# Shaping a minibinder for a loop-rich site on a bacterial phosphatase

A surface made mostly of loops poses a mixed chemical problem. Exposed backbone groups and acidic side chains lie beside aromatic and aliphatic ones, so a binder has to cover the greasy parts without stranding polar groups away from water. Here that surface belongs to bacterial D,D-heptose 1,7-bisphosphate phosphatase, and its partner is a helical minibinder of 65 residues. All structures and binding outcomes below are computed rather than measured.

Target sequence: MPDQVGIISLMGTVFFDRDGVINQALVRNGHPFSPASIKEFEWMDGIHAVTEKLCSAGFRIFCVTNQPDVGRGLQDIALVEELHKMVLKELPLEKIYTCYHDDVTACDCRKPRPGLILEAASEYDLDLEQAWLVGDRWKDIDAGNAVGCQTVFVDYGYDEYLRTLPNHVVTDIKELPGLILDPTTQ

Starting binder: SAEEYRRALRAFNVARIRRKMQKYADAITDDHIRRYEEIMADEDMPNDEQQERLREILDEIKRAA

A model of the two together, with the target as the first chain:
């Protein structure tokens, strides 16, 4: 009897941070910030080609992002939702998971806590041991490591320190297909 | 071991400082490294405070060069 239907489901998952991975972060005094308007939003150079290559290879792509300025009252949630609709129309992402919390009260979703990753895994029945997490901040690497993802740190030289080691380091997202799709790095 | 992991993490972060600020590499002192280790070993320190305290060390390195 044919056939190969079950083989297709063996492809992995990629979790992207938004700021610094999907779109350019605004860097002030060595610290990254989210765009505060649609005018300030700029796609990360190469993101369209990167996501196309990963998707064409059978990867499912998600975004997990902290947007704490919404909870702080410094950012309009409607703007964040509009930006995320634009991202979903432009890139082959399955879904964007967002934490809007601004304080240290016990939420499970704000990275470095892995709640957004766990929510996606539950909703889409994902195998996190087959998943990659790509981020430019220590919070991303901690969140991915907490659940056993292959973590990729995109090092833009921010004035912050990692609290856990990434599995991989790149300096440009254009390196991601070569890293993630290479069978010898699996 | 946990000790080996902490050493690797320190080496990673120190290497990033050295690459980022190559002209300041010789300004990193044993005191800077000792304070880094104390901050990273404090399991009760909130993450944002940890990052701020570590940034203060970086700023000292920048001024010393």
């Amino acid at each position: 009897m044919p056939d190969q239907v079950g083989i297709i489901s063996l492809m992995g998952t990629v979790f992207f941070d938004r700021d610094g991975v999907i779109n350019q972060a605004l860097v002030r005094n060595g610290h990254p910030f989210s765009p505060a308007s649609i005018k300030e939003f700029e796609w990360m150079d190469g993101i369209h080609a990167v996501t196309e290559k990963l998707c064409s290879a059978g990867f499912r792509i998600f975004c997990v992002t902290n947007q704490p300025d919404v909870g702080r009252g410094l950012q309009d949630i409607a703007l964040v939702e509009e930006l995320h609709k634009m991202v979903l129309k432009e890139l082959p992402l399955e879904k964007i998971y967002t934490c809007y919390h601004d304080d240290v009260t016990a939420c499970d979703c704000r990275k470095p806590r892995p709640g957004l990753i766990l929510e996606a895994a539950s909703e889409y029945d994902l195998d996190l041991e087959q998943a990659w997490l790509v981020g430019d901040r220590w919070k991303d690497i901690d969140a991915g490591n907490a659940v056993g993802c292959q973590t990729v740190f995109v090092d833009y030289g921010y004035d912050e320190y990692l609290r856990t080691l990434p599995n991989h380091v790149v300096t440009d997202i254009k390196e991601l297909p070569g890293l993630i799709l290479d069978p010898t790095t699996q | 071991s946990a000790e080996e992991y902490r050493r690797a993490l320190r080496a990673f972060n120190v290497a990033r400082i050295r690459r980022k600020m190559q002209k300041y590499a010789d300004a990193i002192t044993d005191d800077h490294i000792r304070r880094y280790e104390e901050i990273m070993a404090d399991e009760d320190m909130p993450n944002d405070e940890q990052q701020e305290r570590l940034r203060e060390i970086l700023d000292e390195i920048k001024r010393a060069a």

Each variant makes a substitution in the best binder so far, called the reference, and is compared with it. The starting binder is the first reference.

## N13F

Binder N13, on helix 1, lies against target Y161 and hydrogen-bonds to the backbone of L162. Following N13F, how does the binder compare with the reference?

Result: It is predicted to bind worse. The model cannot place this variant reliably, so its contacts are unknown. Phenylalanine is bulkier and has no side-chain hydrogen-bonding group, and either difference could be responsible.

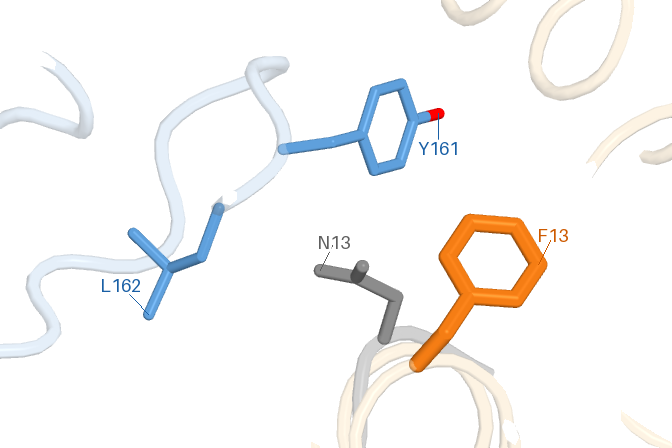
N13F beside target Y161 and L162, with the old side chain in gray, the new one in orange and target residues in blue. Each close-up shows one of several predicted models, with close polar atoms joined by dashes; the text follows the consensus of the predictions, so the two can differ.

## F12I

Binder F12, on helix 1, nestles among target F153, L162, L165, P166 and V169. Which direction does affinity move with F12I?

Result: Sharply downward, in the prediction, and no trustworthy binding geometry emerges. Isoleucine is still hydrophobic, but its shorter, branched shape probably cannot fill this patch as a broad, flat ring does.

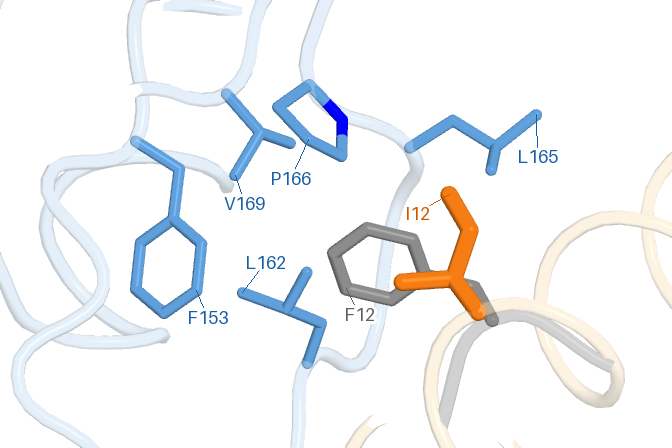
F12I among target F153, L162, L165, P166 and V169.

## L9D

Binder L9, on helix 1, rests along the target loop from L162 to L165. What is the verdict on L9D: tighter, looser or the same?

Result: Looser, as modelled, with the binder's position uncertain. Aspartate likely pays a price for shedding water at a spot that suited a nonpolar side chain.

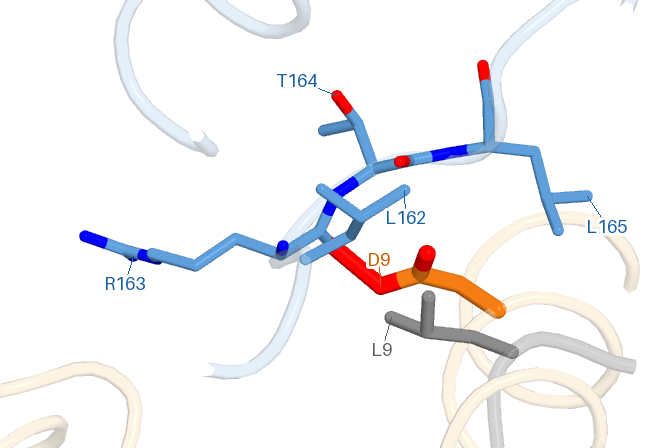
L9D beside target L162, R163, T164 and L165.

## K20Y

Binder K20, on helix 1, touches target G157, hydrogen-bonds to its backbone and forms a salt bridge with D159. How does binding compare with the reference after K20Y?

Result: It is predicted to be far worse, and the complex is not confidently modelled. A rigid, neutral ring may be unable to approach this acidic loop as a flexible, positive side chain can.

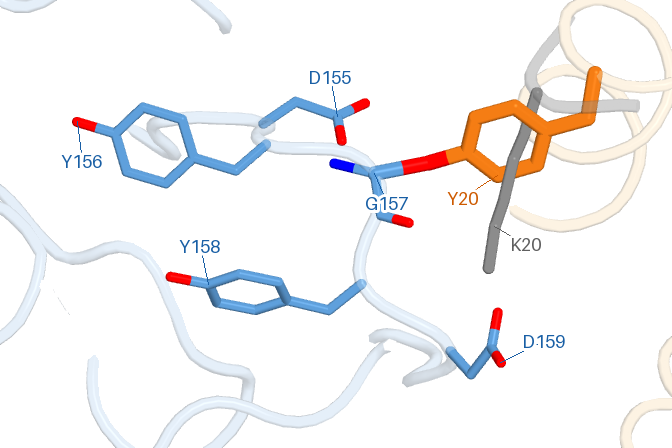
K20Y beside the target stretch from D155 to D159.

## F12K

This substitution puts lysine where the binder's F12 ring meets the hydrophobic patch around target F153 and L162. Which way does affinity move?

Result: Predicted affinity falls steeply. There is no dependable structure to inspect, but removing the ring and bringing a charge into nonpolar surroundings are both likely to be costly.

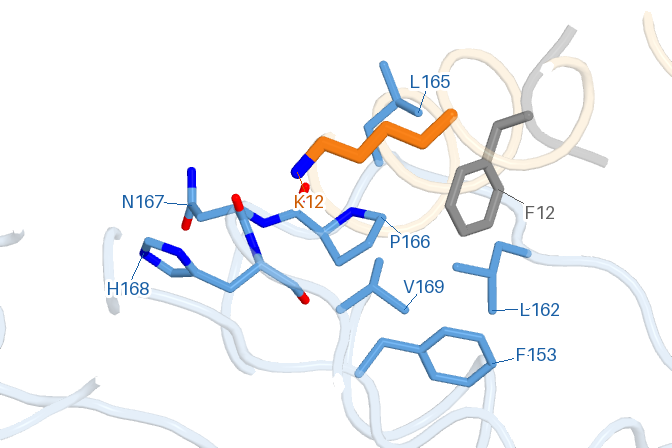
F12K laid onto the reference's pose, with target residues including F153, L162, L165, P166 and V169.

## R16H

Binder R16, on helix 1, lies against target F153 and D155, forms a salt bridge with D155 and hydrogen-bonds to the backbones of Y158 and E160. Is binding tighter, looser or the same with R16H?

Result: About the same, by prediction. H16 makes only a hydrogen bond to target D155, which suggests that a polar partner for this aspartate matters more than arginine's whole network. The reference keeps R16.

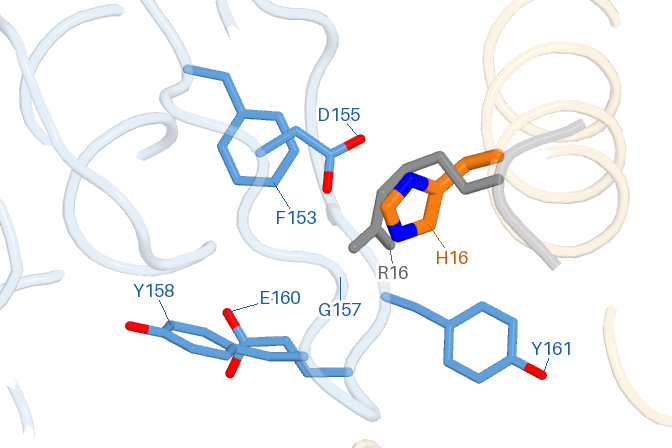
R16H with target residues including F153, D155, Y158 and E160.

## L9E

Glutamate replaces the binder leucine that contacts target L162, R163, T164 and L165. Following L9E, how does the binder compare with the reference?

Result: It is expected to bind worse, and its placement is unresolved. Glutamate reaches farther than aspartate yet also loses ground, so a carboxylate seems unwelcome despite the nearby target R163.

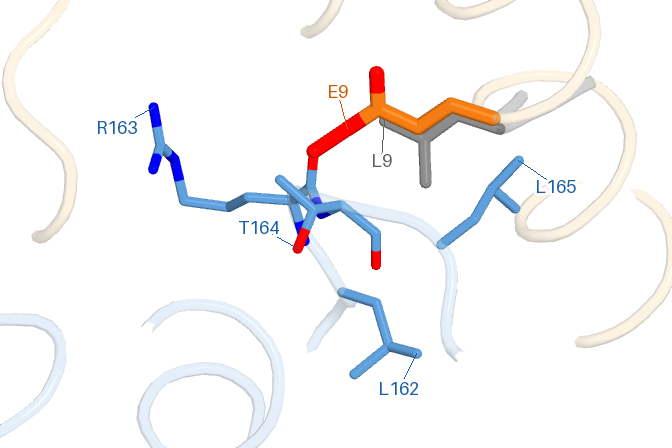
L9E along the target loop from L162 to L165.

## N13Y

Tyrosine takes the place of binder N13, whose small amide sits by target Y161 and bonds to the L162 backbone. Where does affinity go?

Result: Far downward, as computed, with no reliable docked arrangement. Tyrosine can hydrogen-bond, but its hydroxyl lies much farther out than the amide. Together with N13F, this suggests too little room for a ring.

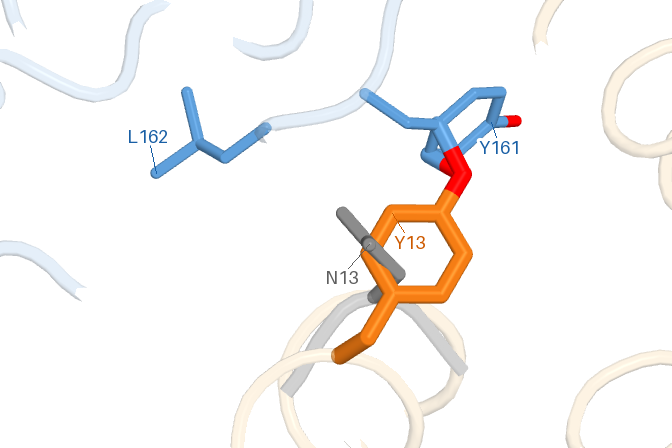
N13Y next to target Y161 and L162.

## R16F

Binder R16 touches the ring of target F153 while engaging D155 and the loop backbone. What is the verdict on R16F: tighter, looser or unchanged?

Result: Looser, in the prediction. The new contacts cannot be read with confidence. Phenylalanine has a ring, as histidine does, but offers target D155 no hydrogen bond, which may be the relevant difference.

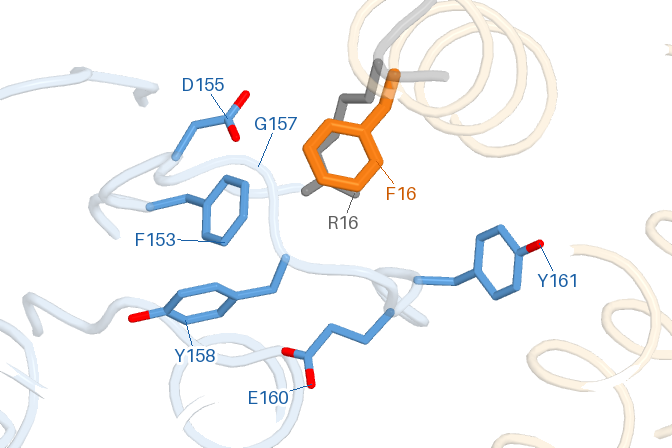
R16F near target F153, D155, Y158 and E160.

## A8M

Binder A8, on helix 1, only grazes target L165. How does the binder compare with the reference after A8M?

Result: It is predicted to bind comparably. The longer methionine does settle against target L165, but this contact at the rim apparently adds little. A8 stays.

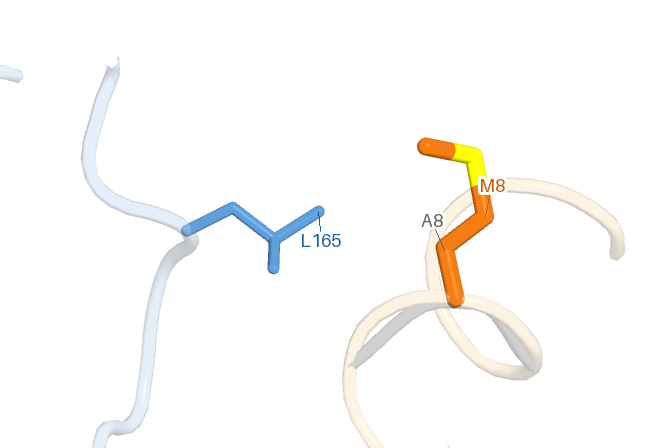
A8M beside target L165.

## K20R

Arginine replaces the binder lysine that bonds to the target G157 backbone and pairs with D159. Which direction does affinity move?

Result: Predicted affinity stays about level. R20 preserves the packing and hydrogen bond at target G157 but lacks the salt bridge. A long, positive donor that reaches the backbone may therefore matter more than that particular ion pair. K20 is retained.

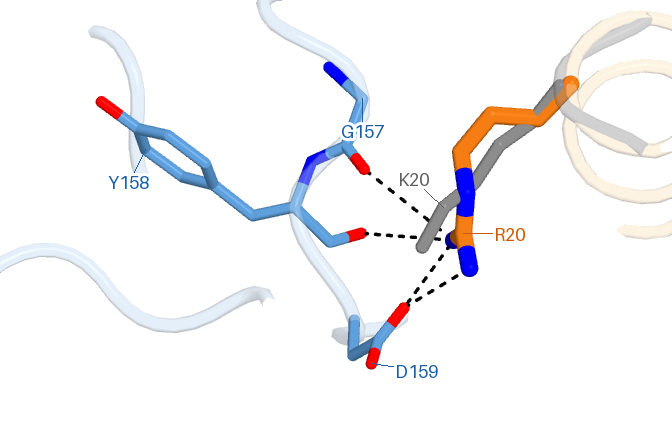
K20R with target G157, Y158 and D159.

## L58V

Binder L58, on helix 3, leans on target D159. Does L58V make binding tighter, looser or the same?

Result: Much the same, as modelled. V58 touches target Y161 instead, plausibly trading one modest contact for another. The reference keeps L58.

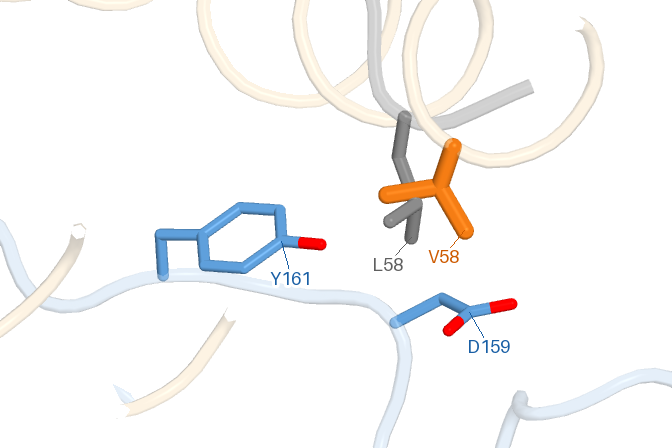
L58V near target D159 and Y161.

## R16L

Leucine replaces binder R16, the partner of target F153, D155 and the Y158 and E160 backbones. Following R16L, how does binding compare?

Result: It is computed to be worse than the reference, without a well-defined complex. As with phenylalanine, a purely nonpolar side chain probably leaves target D155 short of a partner that arginine and histidine both supply.

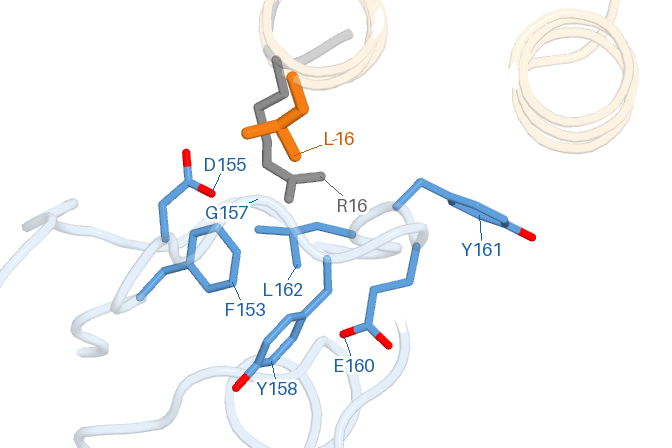
R16L with target residues including F153, D155, Y158 and E160.

## L9Y

Tyrosine replaces binder L9 against the target stretch from L162 to L165. Which way does affinity move with L9Y?

Result: Downward, by prediction, and the model settles on no convincing placement. Tyrosine is uncharged, so the likely difficulty here is fitting its large ring between helix and loop.

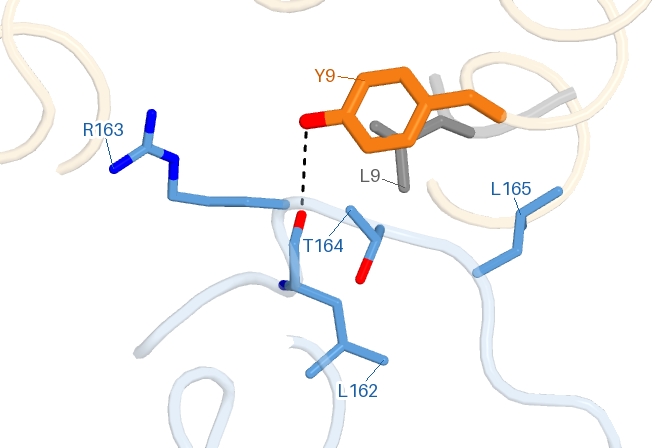
L9Y beside target L162, R163, T164 and L165.

## L9V

Valine replaces the same binder leucine, which spans target L162, R163, T164 and L165. What is the verdict: tighter, looser or the same?

Result: Tighter, in the prediction. V9 contacts only target R163 and L165, so added contact does not explain the gain. A compact nonpolar side chain may let the helix seat more comfortably, in keeping with the losses for charged and bulky ones. L9V is carried forward into the reference.

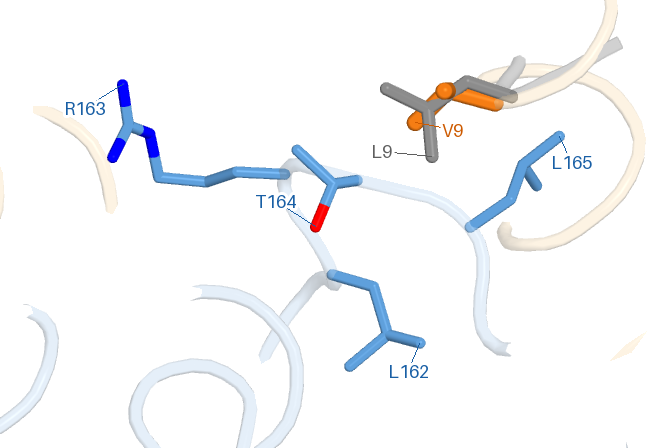
L9V along the target loop from L162 to L165.

## R55L

In the L9V reference, binder R55 on helix 3 hydrogen-bonds to the backbone of target N29, and both touches and hydrogen-bonds to H31. Following R55L, how does the binder compare?

Result: It is predicted to bind far better. L55 lies against a different target loop, at D159, E160 and Y161. Binder D48 and Q51 also come to rest on target Y161, and binder K20 gains a hydrogen bond to the Y158 backbone. In exchange, binder I17 leaves Y161, while target D155 loses its packing with binder R16 and a salt bridge with binder R19.

Leucine probably gives the Y161 ring a nonpolar neighbour and helps helix 3 close around it, although the rearrangement makes the gain hard to assign to any one contact. The reference becomes L9V+R55L.

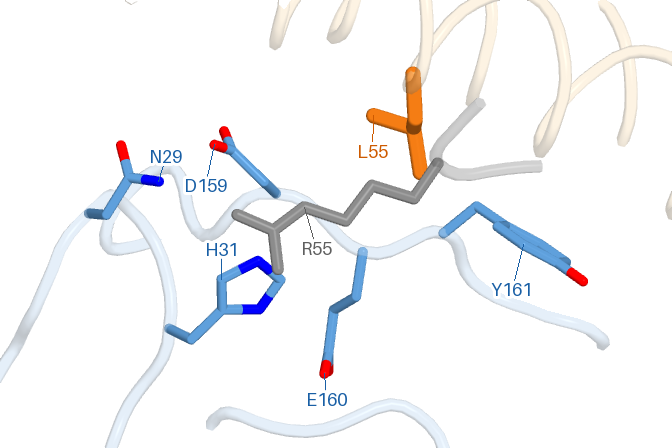
R55L with target N29, H31, D159, E160 and Y161.

## Y5H

Binder Y5, on helix 1, covers target T164 and L165 and hydrogen-bonds to the L165 backbone. Which direction does affinity move with Y5H?

Result: Downward, as computed. H5 reaches only target T164. Binder V9 picks up contact with T164 and binder R16 with D155, but these apparently do not make up for the shorter ring losing hold of L165. Y5 stays.

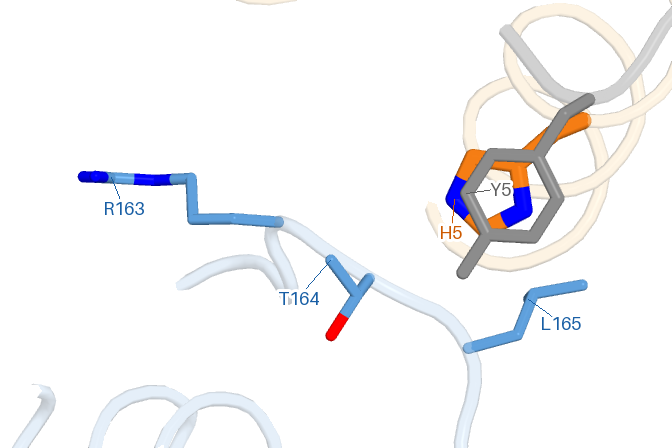
Y5H beside target R163, T164 and L165.

## R18Q

Binder R18, on helix 1, has no persistent contact with the target. Is binding tighter, looser or the same with R18Q?

Result: Tighter, as modelled. Q18 has no lasting target contact either. Elsewhere, binder R16 regains its packing against target D155, and binder V9 loses touch with target R163. These contacts do not clearly explain the result, though removing a charge from an arginine-rich helix could act indirectly. R18Q is carried forward.

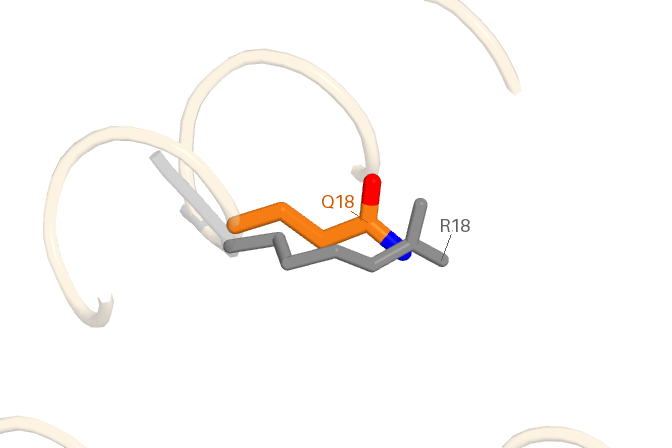
R18Q, with no target residue close enough to be drawn.

## L9V+R18Q+R55L

The best design overall is L9V+R18Q+R55L. It is predicted to bind far better than the starting binder, and its interface is modelled with confidence.

Final sequence: SAEEYRRAVRAFNVARIQRKMQKYADAITDDHIRRYEEIMADEDMPNDEQQERLLEILDEIKRAA

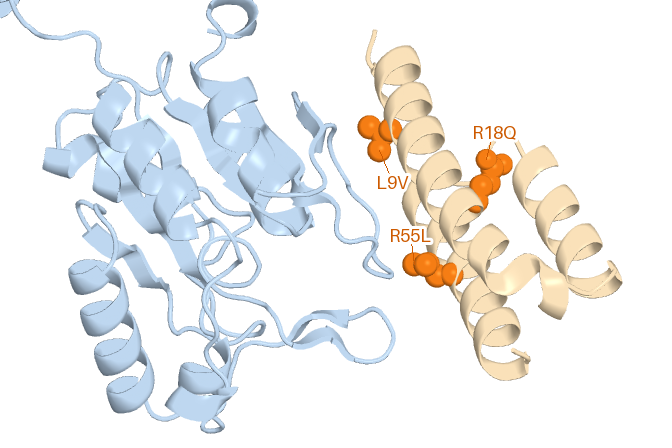
The whole final complex, with the target in pale blue, the binder in pale orange and the side chains of L9V+R18Q+R55L as orange spheres.

## What does this target want from a binder?

On binder helix 1, the predictions favor phenylalanine at position 12 to fill the patch formed by target F153, L162, L165, P166 and V169. Beside it, they favor a compact nonpolar residue at 9 and a tyrosine at 5 that reaches the target L165 backbone. The polar groups of the site are best met by a small amide at binder position 13, a hydrogen-bond donor such as arginine or histidine at 16, and lysine or arginine at 20.

On helix 3, they favor leucine over arginine at 55, where it joins binder D48, Q51 and E52 around target Y161. Binder K62 also links target N29 and D159, though no variant tests it. Away from the interface, glutamine is preferred to arginine at 18 for reasons that remain unclear, while the substitutions tried at binder positions 8 and 58 make little difference.

The predictions argue against isoleucine or lysine at 12, acidic residues or a bulky ring at 9, aromatic rings at 13, tyrosine at 20, purely nonpolar residues at 16 and histidine at 5. Overall, they favor nonpolar side chains sized to their space, flanked by polar ones that reach the target's loop backbone and D155.